Client: This site on a bacterial Fis family transcriptional regulator mixes charged helix side chains with hydrophobic and aromatic groups along a strand. How can an antibody cover the greasy parts while satisfying the polar ones?

The target is: MRKTDKKRENALRTVLTDVCEIAQREYRGFEWLTHLVNYENFPRSLKIICIFNTNADLEQADTSALSELIRENLASIEVKIKDINQHVRFDTEEMCEYENNGKWNERLQ

The starting Fv is: VH: QVQLQQSGPRLVRPSQTLSLTCAISGDSITDILYSWSWIRQSPSRGLEWLGRTYYFNEWENEYAVSVKSRITVNPDTSRNQFTLQLNSVTPEDTALYYCARFDNAYPRPKGAYWGQGTLVTVSS VL: QSALTQPASVSGSPGQSITISCTGTSSDVDDRAVFTWYQQHPDKAPKVLLYYNSRRASGVSSRFSGSKSGNTASLTISGLQAEDQADYHCSSYLDDDTYVFGGGTKLTVL

Here is the predicted structure of the unmutated complex.
């Protein structure tokens, strides 16, 4: 990984950790998030995957508000996303358990 | 369930290379959610993170400054394991060595998984 | 010297509350640092107690709580019990993407 890509990765980790802490407080059933990225195609390749515990919790969540929170935090580190809905995905531990026996490495492929 | 099983010699002579292996079951070493670390523990130094390997589009490594000139951590995808090589050891490298799976960037409620530990003595 | 400093030992009586501190001692550990706490009983690997400064890992009693102020993290154990006698380690990532542990704190329950 190039030095500039490491700086981007560290900035992403910092700001998305802040998002994760906020979401854990304000969104019932929010568990964790992760990001996927290929720095050869940045920021187009950036995906943020938000994981809720159950499908019911996800159905009740204001995902548009959470997506906007993510966009604002990415903008704070100069990562400007034109259409945040192309970069944020939502999923659940419940569905991963049902479809993938809880194996996120398979489901996130 | 994820399990990390360590193997390797328990006695190494000064100036030789310390080599340990950590075999992974219940997960893949290429799992992008995790990184694969070596940690050691001694009465004088406490817990000391040594380095890690992980897959992020390609294999990446980070090493602690204190050992960076002597350490290599290598993945082996065909055997689903990773190794520690620590060159030019001295008695100060005597420690209990652990391998561990850490969450890559965003800690999750279950936390890290650790191997059983291997006490390595560096002595003549 | 570790970039994270903990007291070498603390002690308390059953039922009391105790607090263990963990302070960043280098410029690489700033006020946005995220701390993890581990509990380690003799002859066992460490296990995660708290992550994200204050969130309890699965199965961890609410007697364990955490906080952070600037570059100092704190672990508080209330209602101290004999089984809490263990070593406690803090950890954090540094700015260069390396990981560091504090020196560890031995808790004795008297």
């Amino acid at each position: 990984m190039r030095k500039t890509d490491k700086k981007r990765e560290n900035a992403l980790r910092t700001v998305l950790t802040d998002v994760c802490e906020i979401a854990q407080r304000e969104y019932r059933g929010f568990e964790w998030l992760t990001h996927l990225v290929n720095y050869e195609n940045f920021p187009r390749s950036l995906k943020i995957i938000c994981i809720f515990n159950t499908n019911a919790d996800l159905e009740q969540a204001d995902t548009s508000a959470l997506s906007e929170l993510i966009r604002e935090n990415l903008a704070s580190i100069e990562v400007k996303i034109k259409d945040i809905n192309q970069h944020v995905r939502f999923d659940t531990e419940e569905m991963c358990e049902y479809e993938n026996n809880g194996k996120w490495n398979e489901r996130l492929q | 369930q994820v399990q990390l099983q360590q193997s390797g010699p328990r006695l190494v002579r000064p100036s030789q290379t310390l080599s340990l292996t950590c075999a992974i079951s219940g997960d893949s070493i290429t799992d992008i959610l995790y990184s694969w670390s070596w940690i050691r523990q001694s009465p004088s130094r406490g817990l000391e993170w040594l380095g890690r390997t992980y897959y992020f589009n390609e294999w990446e490594n980070e090493y602690a400054v204190s050992v960076k000139s002597r350490i290599t951590v290598n993945p082996d995808t065909s055997r689903n394991q990773f190794t520690l090589q620590l060159n030019s050891v001295t008695p100060e490298d005597t420690a209990l060595y652990y391998c561990a799976r850490f969450d890559n960037a965003y800690p999750r409620p279950k936390g890290a998984y650790w191997g059983q530990g291997t006490l390595v003595t560096v002595s003549s | 010297q570790s970039a994270l400093t903990q007291p070498a030992s603390v002690s308390g009586s059953p039922g009391q509350s105790i607090t263990i501190s963990c302070t960043g001692t280098s410029s690489d550990v700033d006020d946005r640092a995220v701390f993890t706490w581990y509990q380690q009983h003799p002859d066992k690997a460490p296990k995660v107690l708290l992550y994200y400064n204050s969130r309890r890992a699965s199965g961890v009693s609410s007697r364990f709580s955490g906080s952070k102020s600037g570059n100092t993290a704190s672990l508080t154990i209330s209602g101290l019990q004999a089984e809490d006698q263990a070593d406690y380690h803090c950890s954090s990532y540094l700015d260069d993407d390396t990981y560091v542990f504090g020196g560890g704190t031995k808790l004795t329950v008297l």

Consultant: At the outset, heavy chain (HC) Tyr106 lies between helix and strand, while light chain (LC) Tyr52 rests against the helix. Numbering is sequential along each chain, and residues without HC or LC belong to the target. All structures and binding outcomes here are a model's predictions, not measurements.

Client: What happens with HC Ile32→Phe/Glu58→Arg/Ala105→Ser?

Consultant: This candidate comes out ahead in the prediction and becomes the current lead. HC Ile32 touches only Leu36, whereas phenylalanine also reaches Asn105 and Leu108. HC residue 105 moves from Arg13 to Trp32, and HC residue 58 still just grazes Met1. The larger ring plausibly fills space better, though no substitution is tested alone.

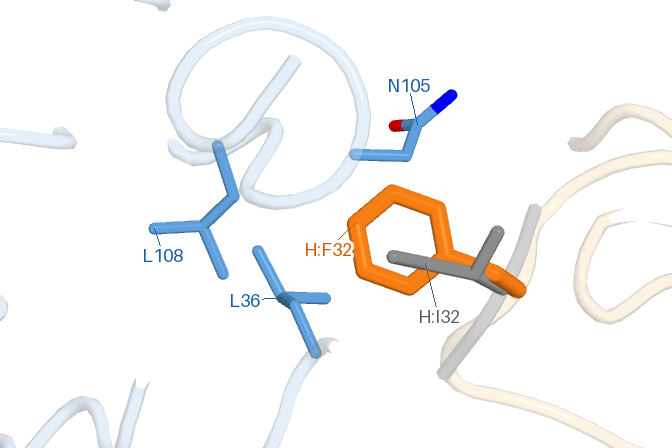
HC Ile32→Phe, with the old side chain gray, the new one orange, and target Leu36, Asn105 and Leu108 blue. Throughout, dashed lines are the polar contacts of just the one model drawn; a bond that most other predictions lack is treated as absent in the text.

Client: And HC Phe56→Met/Asn57→Asp with LC Arg32→Gly?

Consultant: It is inferior by the score, so the lead stands. Methionine gives up the ring's contacts with His35, Leu36 and Val37, and aspartate loses the hydrogen bond to the Val37 backbone. Glycine removes a salt bridge to Asp18. Any of these losses could contribute.

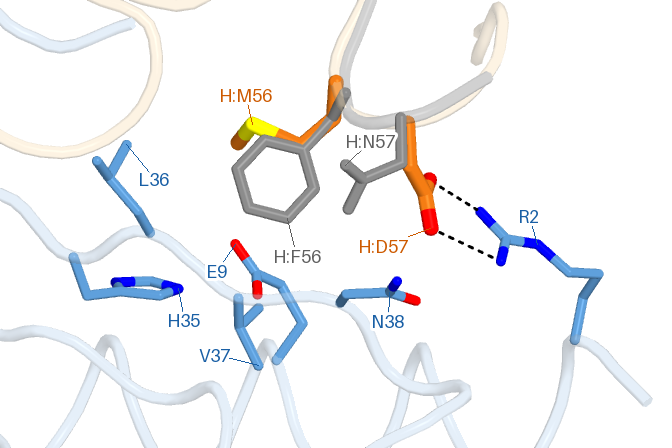
HC Phe56→Met/Asn57→Asp near target Glu9, His35, Leu36 and Val37.

Client: How about HC Tyr34→Ala/Phe102→Leu with LC Asp97→Gly?

Consultant: That is superior by the score, and all three carry forward. Neither HC position holds a stable target contact before or after, and LC residue 97 stays marginal. Elsewhere, HC Glu60 gains a salt bridge to Lys6. The effect may be indirect, since the substituted residues' contacts don't explain it.

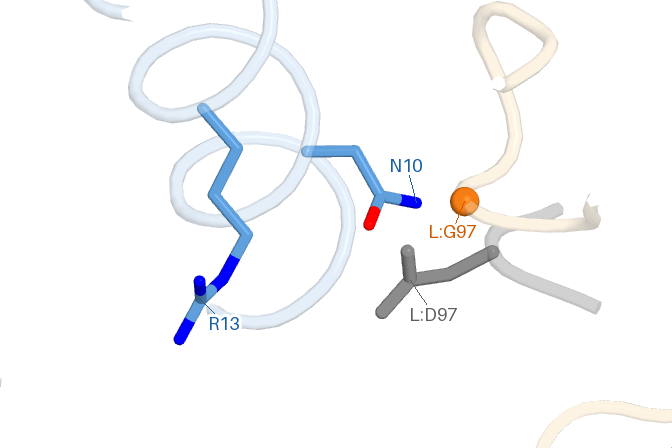
LC Asp97→Gly beside target Asn10 and Arg13.

Client: What does HC Tyr106→Val with LC Val34→Asn do?

Consultant: It falls far behind the current lead in the prediction. The tyrosine spans Arg13, Leu16 and Thr17 on the helix and Leu33, Thr34 and His35 on the strand, hydrogen-bonding to His35. Valine reaches only the helix. LC residue 34 touches Thr17 either way, so the lost span is the likelier cause.

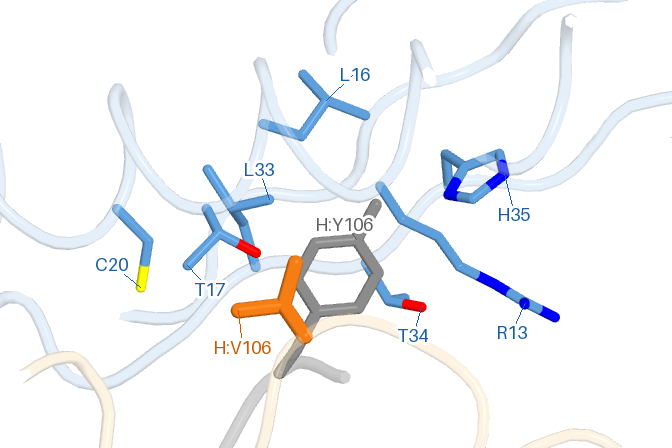
HC Tyr106→Val among target Leu16, Thr17, Cys20 and His35.

Client: And HC Asn61→Ser/Ser105→Asn with LC Tyr52→Ala?

Consultant: It comes out about level and is not adopted. HC Asn105 hydrogen-bonds to Glu9 and Arg13, but HC residue 61 loses its backbone bond to Lys6, and alanine forfeits the tyrosine's packing against Cys20, Glu21 and Gln24. Gains and losses may cancel.

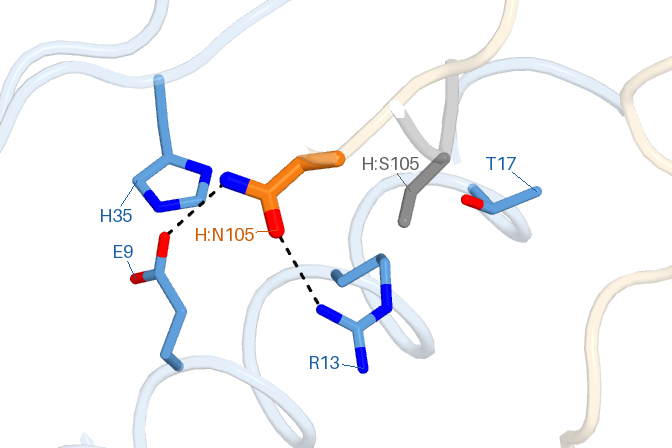
HC Ser105→Asn with target Glu9, Arg13 and Thr17.

Client: What about LC Tyr52→His/Arg55→Thr/Gly97→Ser?

Consultant: By the score, it is far inferior. Histidine retains only the Cys20 contact. LC Arg55 lies against Gln24, bonds to the Phe30 backbone and pairs with Glu31, while the short threonine merely brushes Gln24. LC residue 97 remains peripheral, so weakening two neighboring contacts together probably matters more.

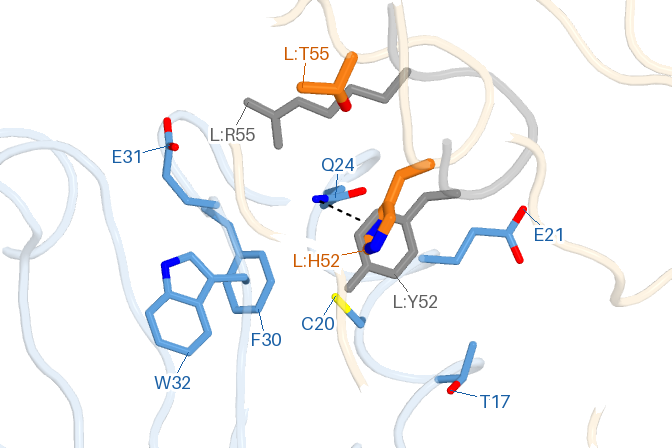
LC Tyr52→His/Arg55→Thr facing target Cys20, Glu21, Gln24, Phe30 and Glu31.

Client: How does HC Asn104→Glu with LC Arg55→Gln fare?

Consultant: The prediction puts it far behind. Glutamate trades a backbone hydrogen bond to Arg13 for a salt bridge, but glutamine loses the links to Phe30 and Glu31, and the antibody shifts on the target. A new charge pair does not guarantee a better fit overall.

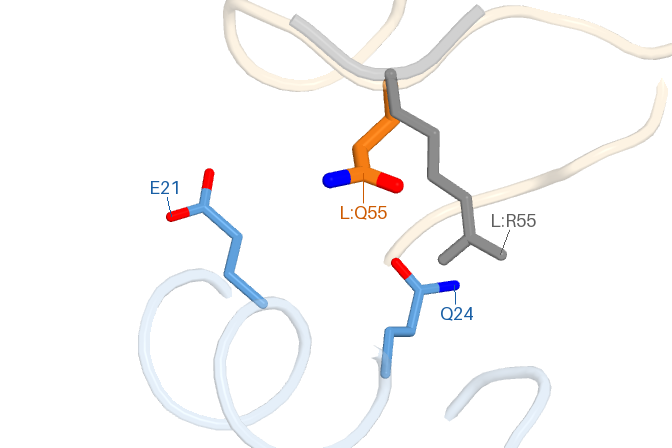
LC Arg55→Gln near target Glu21 and Gln24, with the old binder overlaid on the new pose.

Client: And HC Asn57→Tyr/Ser105→Leu/Arg108→Pro?

Consultant: This candidate is far inferior by the score. Tyrosine replaces the hydrogen bond to the Val37 backbone with packing against Val37 and Asn38. Leucine keeps the Arg13 contact but loses the backbone bond to Thr17. Proline abandons Trp32 and may also distort the loop.

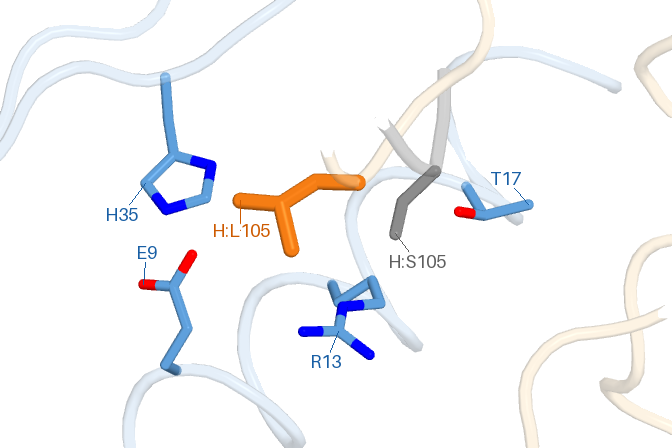
HC Ser105→Leu beside target Arg13 and Thr17.

Client: What follows from HC Ser105→Trp with LC Arg32→His/Arg55→Lys?

Consultant: The prediction is essentially unchanged, and the lead stays. Tryptophan still lies against Arg13, and histidine holds Asp18 by a hydrogen bond in place of a salt bridge. Lysine keeps Gln24 but loses Phe30 and Glu31, which suggests those two links are dispensable when a long, positive side chain remains.

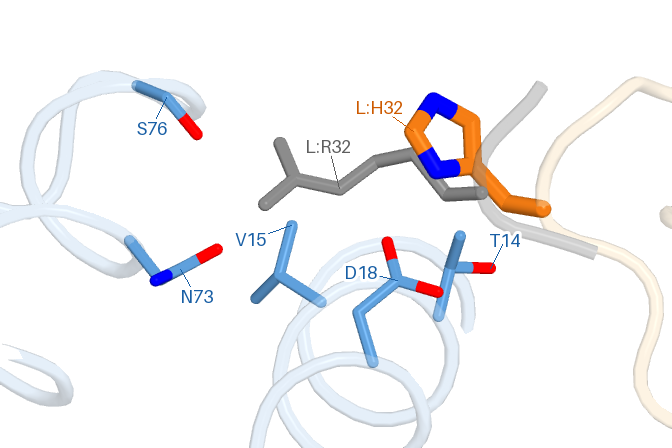
LC Arg32→His with target Thr14, Asp18, Asn73 and Ser76.

Client: And HC Asp31→Asn/Pro107→Phe with LC Tyr52→Ser?

Consultant: It comes out far behind in the prediction. HC residue 31 still touches Asn105. Serine surrenders the tyrosine's helix packing, while phenylalanine settles against Thr17 and Cys20. Since alanine at LC 52 appears in a level candidate, losing the ring may not be the whole explanation; replacing proline could reshape the HC loop.

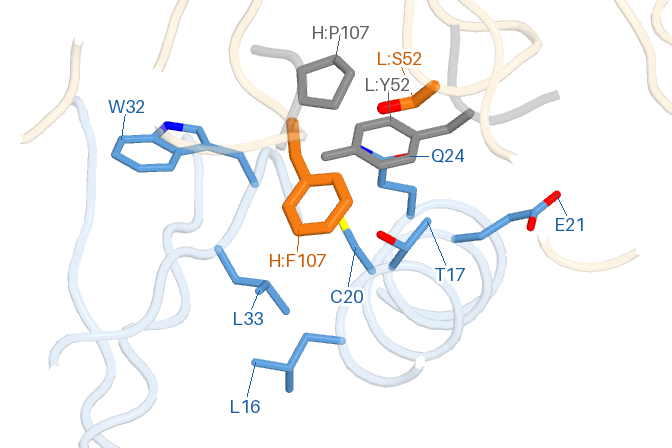
HC Pro107→Phe and LC Tyr52→Ser around target Thr17, Cys20, Glu21 and Gln24.

Client: What about HC Ser105→Arg/Tyr106→Arg/Arg108→Ser?

Consultant: It is inferior by a wide margin in the score. HC Arg105 brings positive charge close to Arg13, which is probably repulsive. HC Arg106 pairs with Glu9 and touches His35 but loses the tyrosine's other contacts. Serine scarcely reaches Trp32, and the binding pose moves.

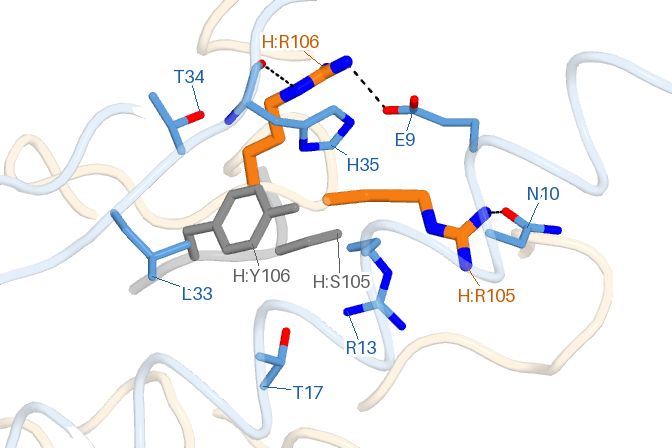
HC Ser105→Arg/Tyr106→Arg among target Glu9, Arg13 and His35.

Client: And HC Tyr106→Asn with LC Asp96→Glu?

Consultant: That lands far behind in the prediction. The complex cannot be placed reliably, so its contacts are unknown. In the lead, LC Asp96 bonds to Asn10 through its backbone, which glutamate could also do. I suspect asparagine is too small to replace the ring between helix and strand.

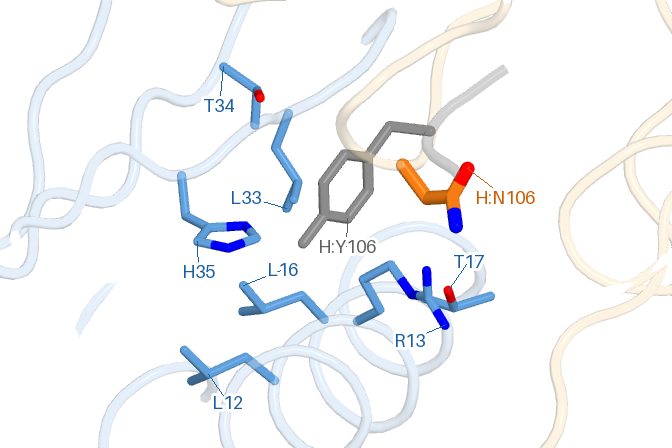
HC Tyr106→Asn with target Arg13, Leu16, Leu33 and His35.

Client: How does HC Pro109→Gln with LC Tyr99→Leu compare?

Consultant: It comes out far ahead in the prediction and becomes the current lead. The proline only skims Glu31 and Trp32, and neither the tyrosine nor the new residues hold lasting target contacts. Elsewhere, HC Tyr54 gains a hydrogen bond to Arg13 and HC Arg58 pairs with Glu40, although HC Arg52 nears the like-charged Arg13 and HC Glu60 loses Lys6. The loops may settle differently, but direct contacts don't explain the gain.

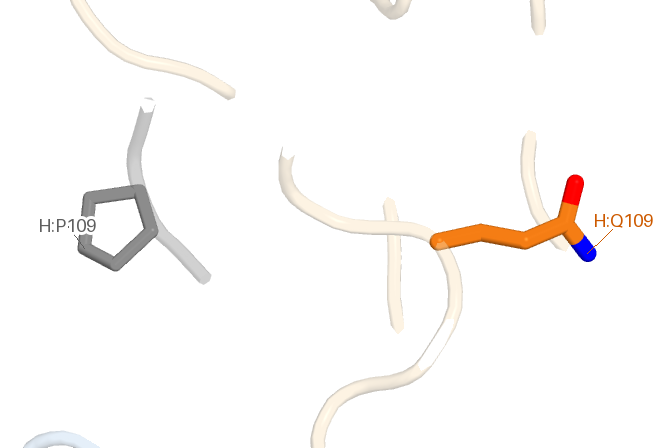
HC Pro109→Gln, with the old binder overlaid on the new pose and no target residue near enough to draw.

Client: And HC Asp31→Leu/Tyr106→Leu with LC Arg32→Met?

Consultant: Against the new lead, it is far inferior by the score. No dependable pose emerges, so I can only infer why. Leucine cannot reproduce the tyrosine's side-chain hydrogen bonding, methionine cannot form the salt bridge to Asp18, and HC residue 31 turns greasy where it meets the polar Asn105 in the lead.

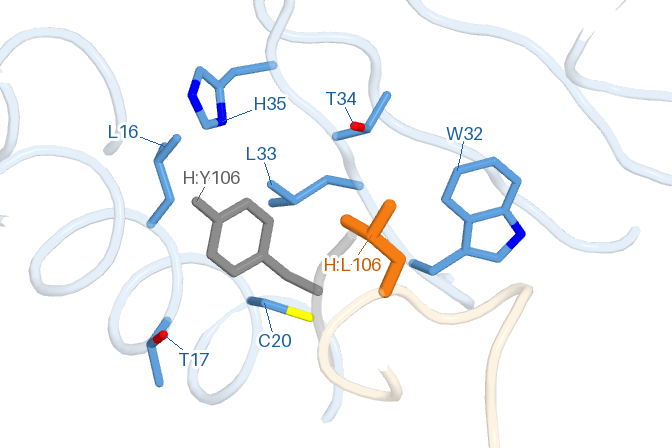
HC Tyr106→Leu laid onto the earlier pose, near target Leu16, Cys20, Leu33 and His35.

Client: Which design is best overall?

Consultant: The one carrying HC Ile32→Phe/Tyr34→Ala/Glu58→Arg/Phe102→Leu/Ala105→Ser/Pro109→Gln and LC Asp97→Gly/Tyr99→Leu. It comes out far ahead of the start in the prediction, with a confidently modelled interface.

Its sequence is: VH: QVQLQQSGPRLVRPSQTLSLTCAISGDSITDFLASWSWIRQSPSRGLEWLGRTYYFNRWENEYAVSVKSRITVNPDTSRNQFTLQLNSVTPEDTALYYCARLDNSYPRQKGAYWGQGTLVTVSS VL: QSALTQPASVSGSPGQSITISCTGTSSDVDDRAVFTWYQQHPDKAPKVLLYYNSRRASGVSSRFSGSKSGNTASLTISGLQAEDQADYHCSSYLDDGTLVFGGGTKLTVL

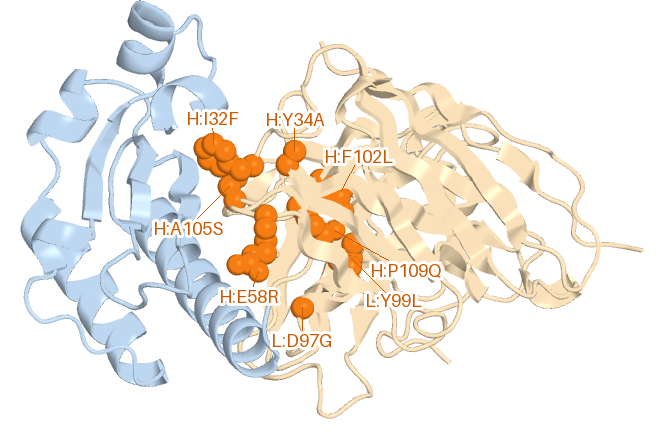
The final complex, with the target pale blue, the binder pale orange and side chains that differ from the start as orange spheres.

Client: So what does this target want from a binder?

Consultant: The predictions favor tyrosine at HC 106, bridging helix and strand and hydrogen-bonding to His35. Every candidate replacing it falls far behind, though each carries other substitutions. Around it, they favor hydrophobic cover from HC Phe32, Leu33 and Phe56, with HC Asn57 bonding to the Val37 backbone. On the light chain, they favor a hydrogen-bond donor at 32 facing Asp18 and a long, positive side chain at 55 beside Gln24. LC Tyr52 covers the helix but appears more negotiable, and HC 105 accommodates several sizes.

The predictions argue against arginine at HC 105 beside Arg13, and against replacing HC Pro107 or Arg108, with the caution that these changes come bundled with others. They also favor exploring positions with little direct contact, such as HC 109 and LC 99, while keeping the central tyrosine in place.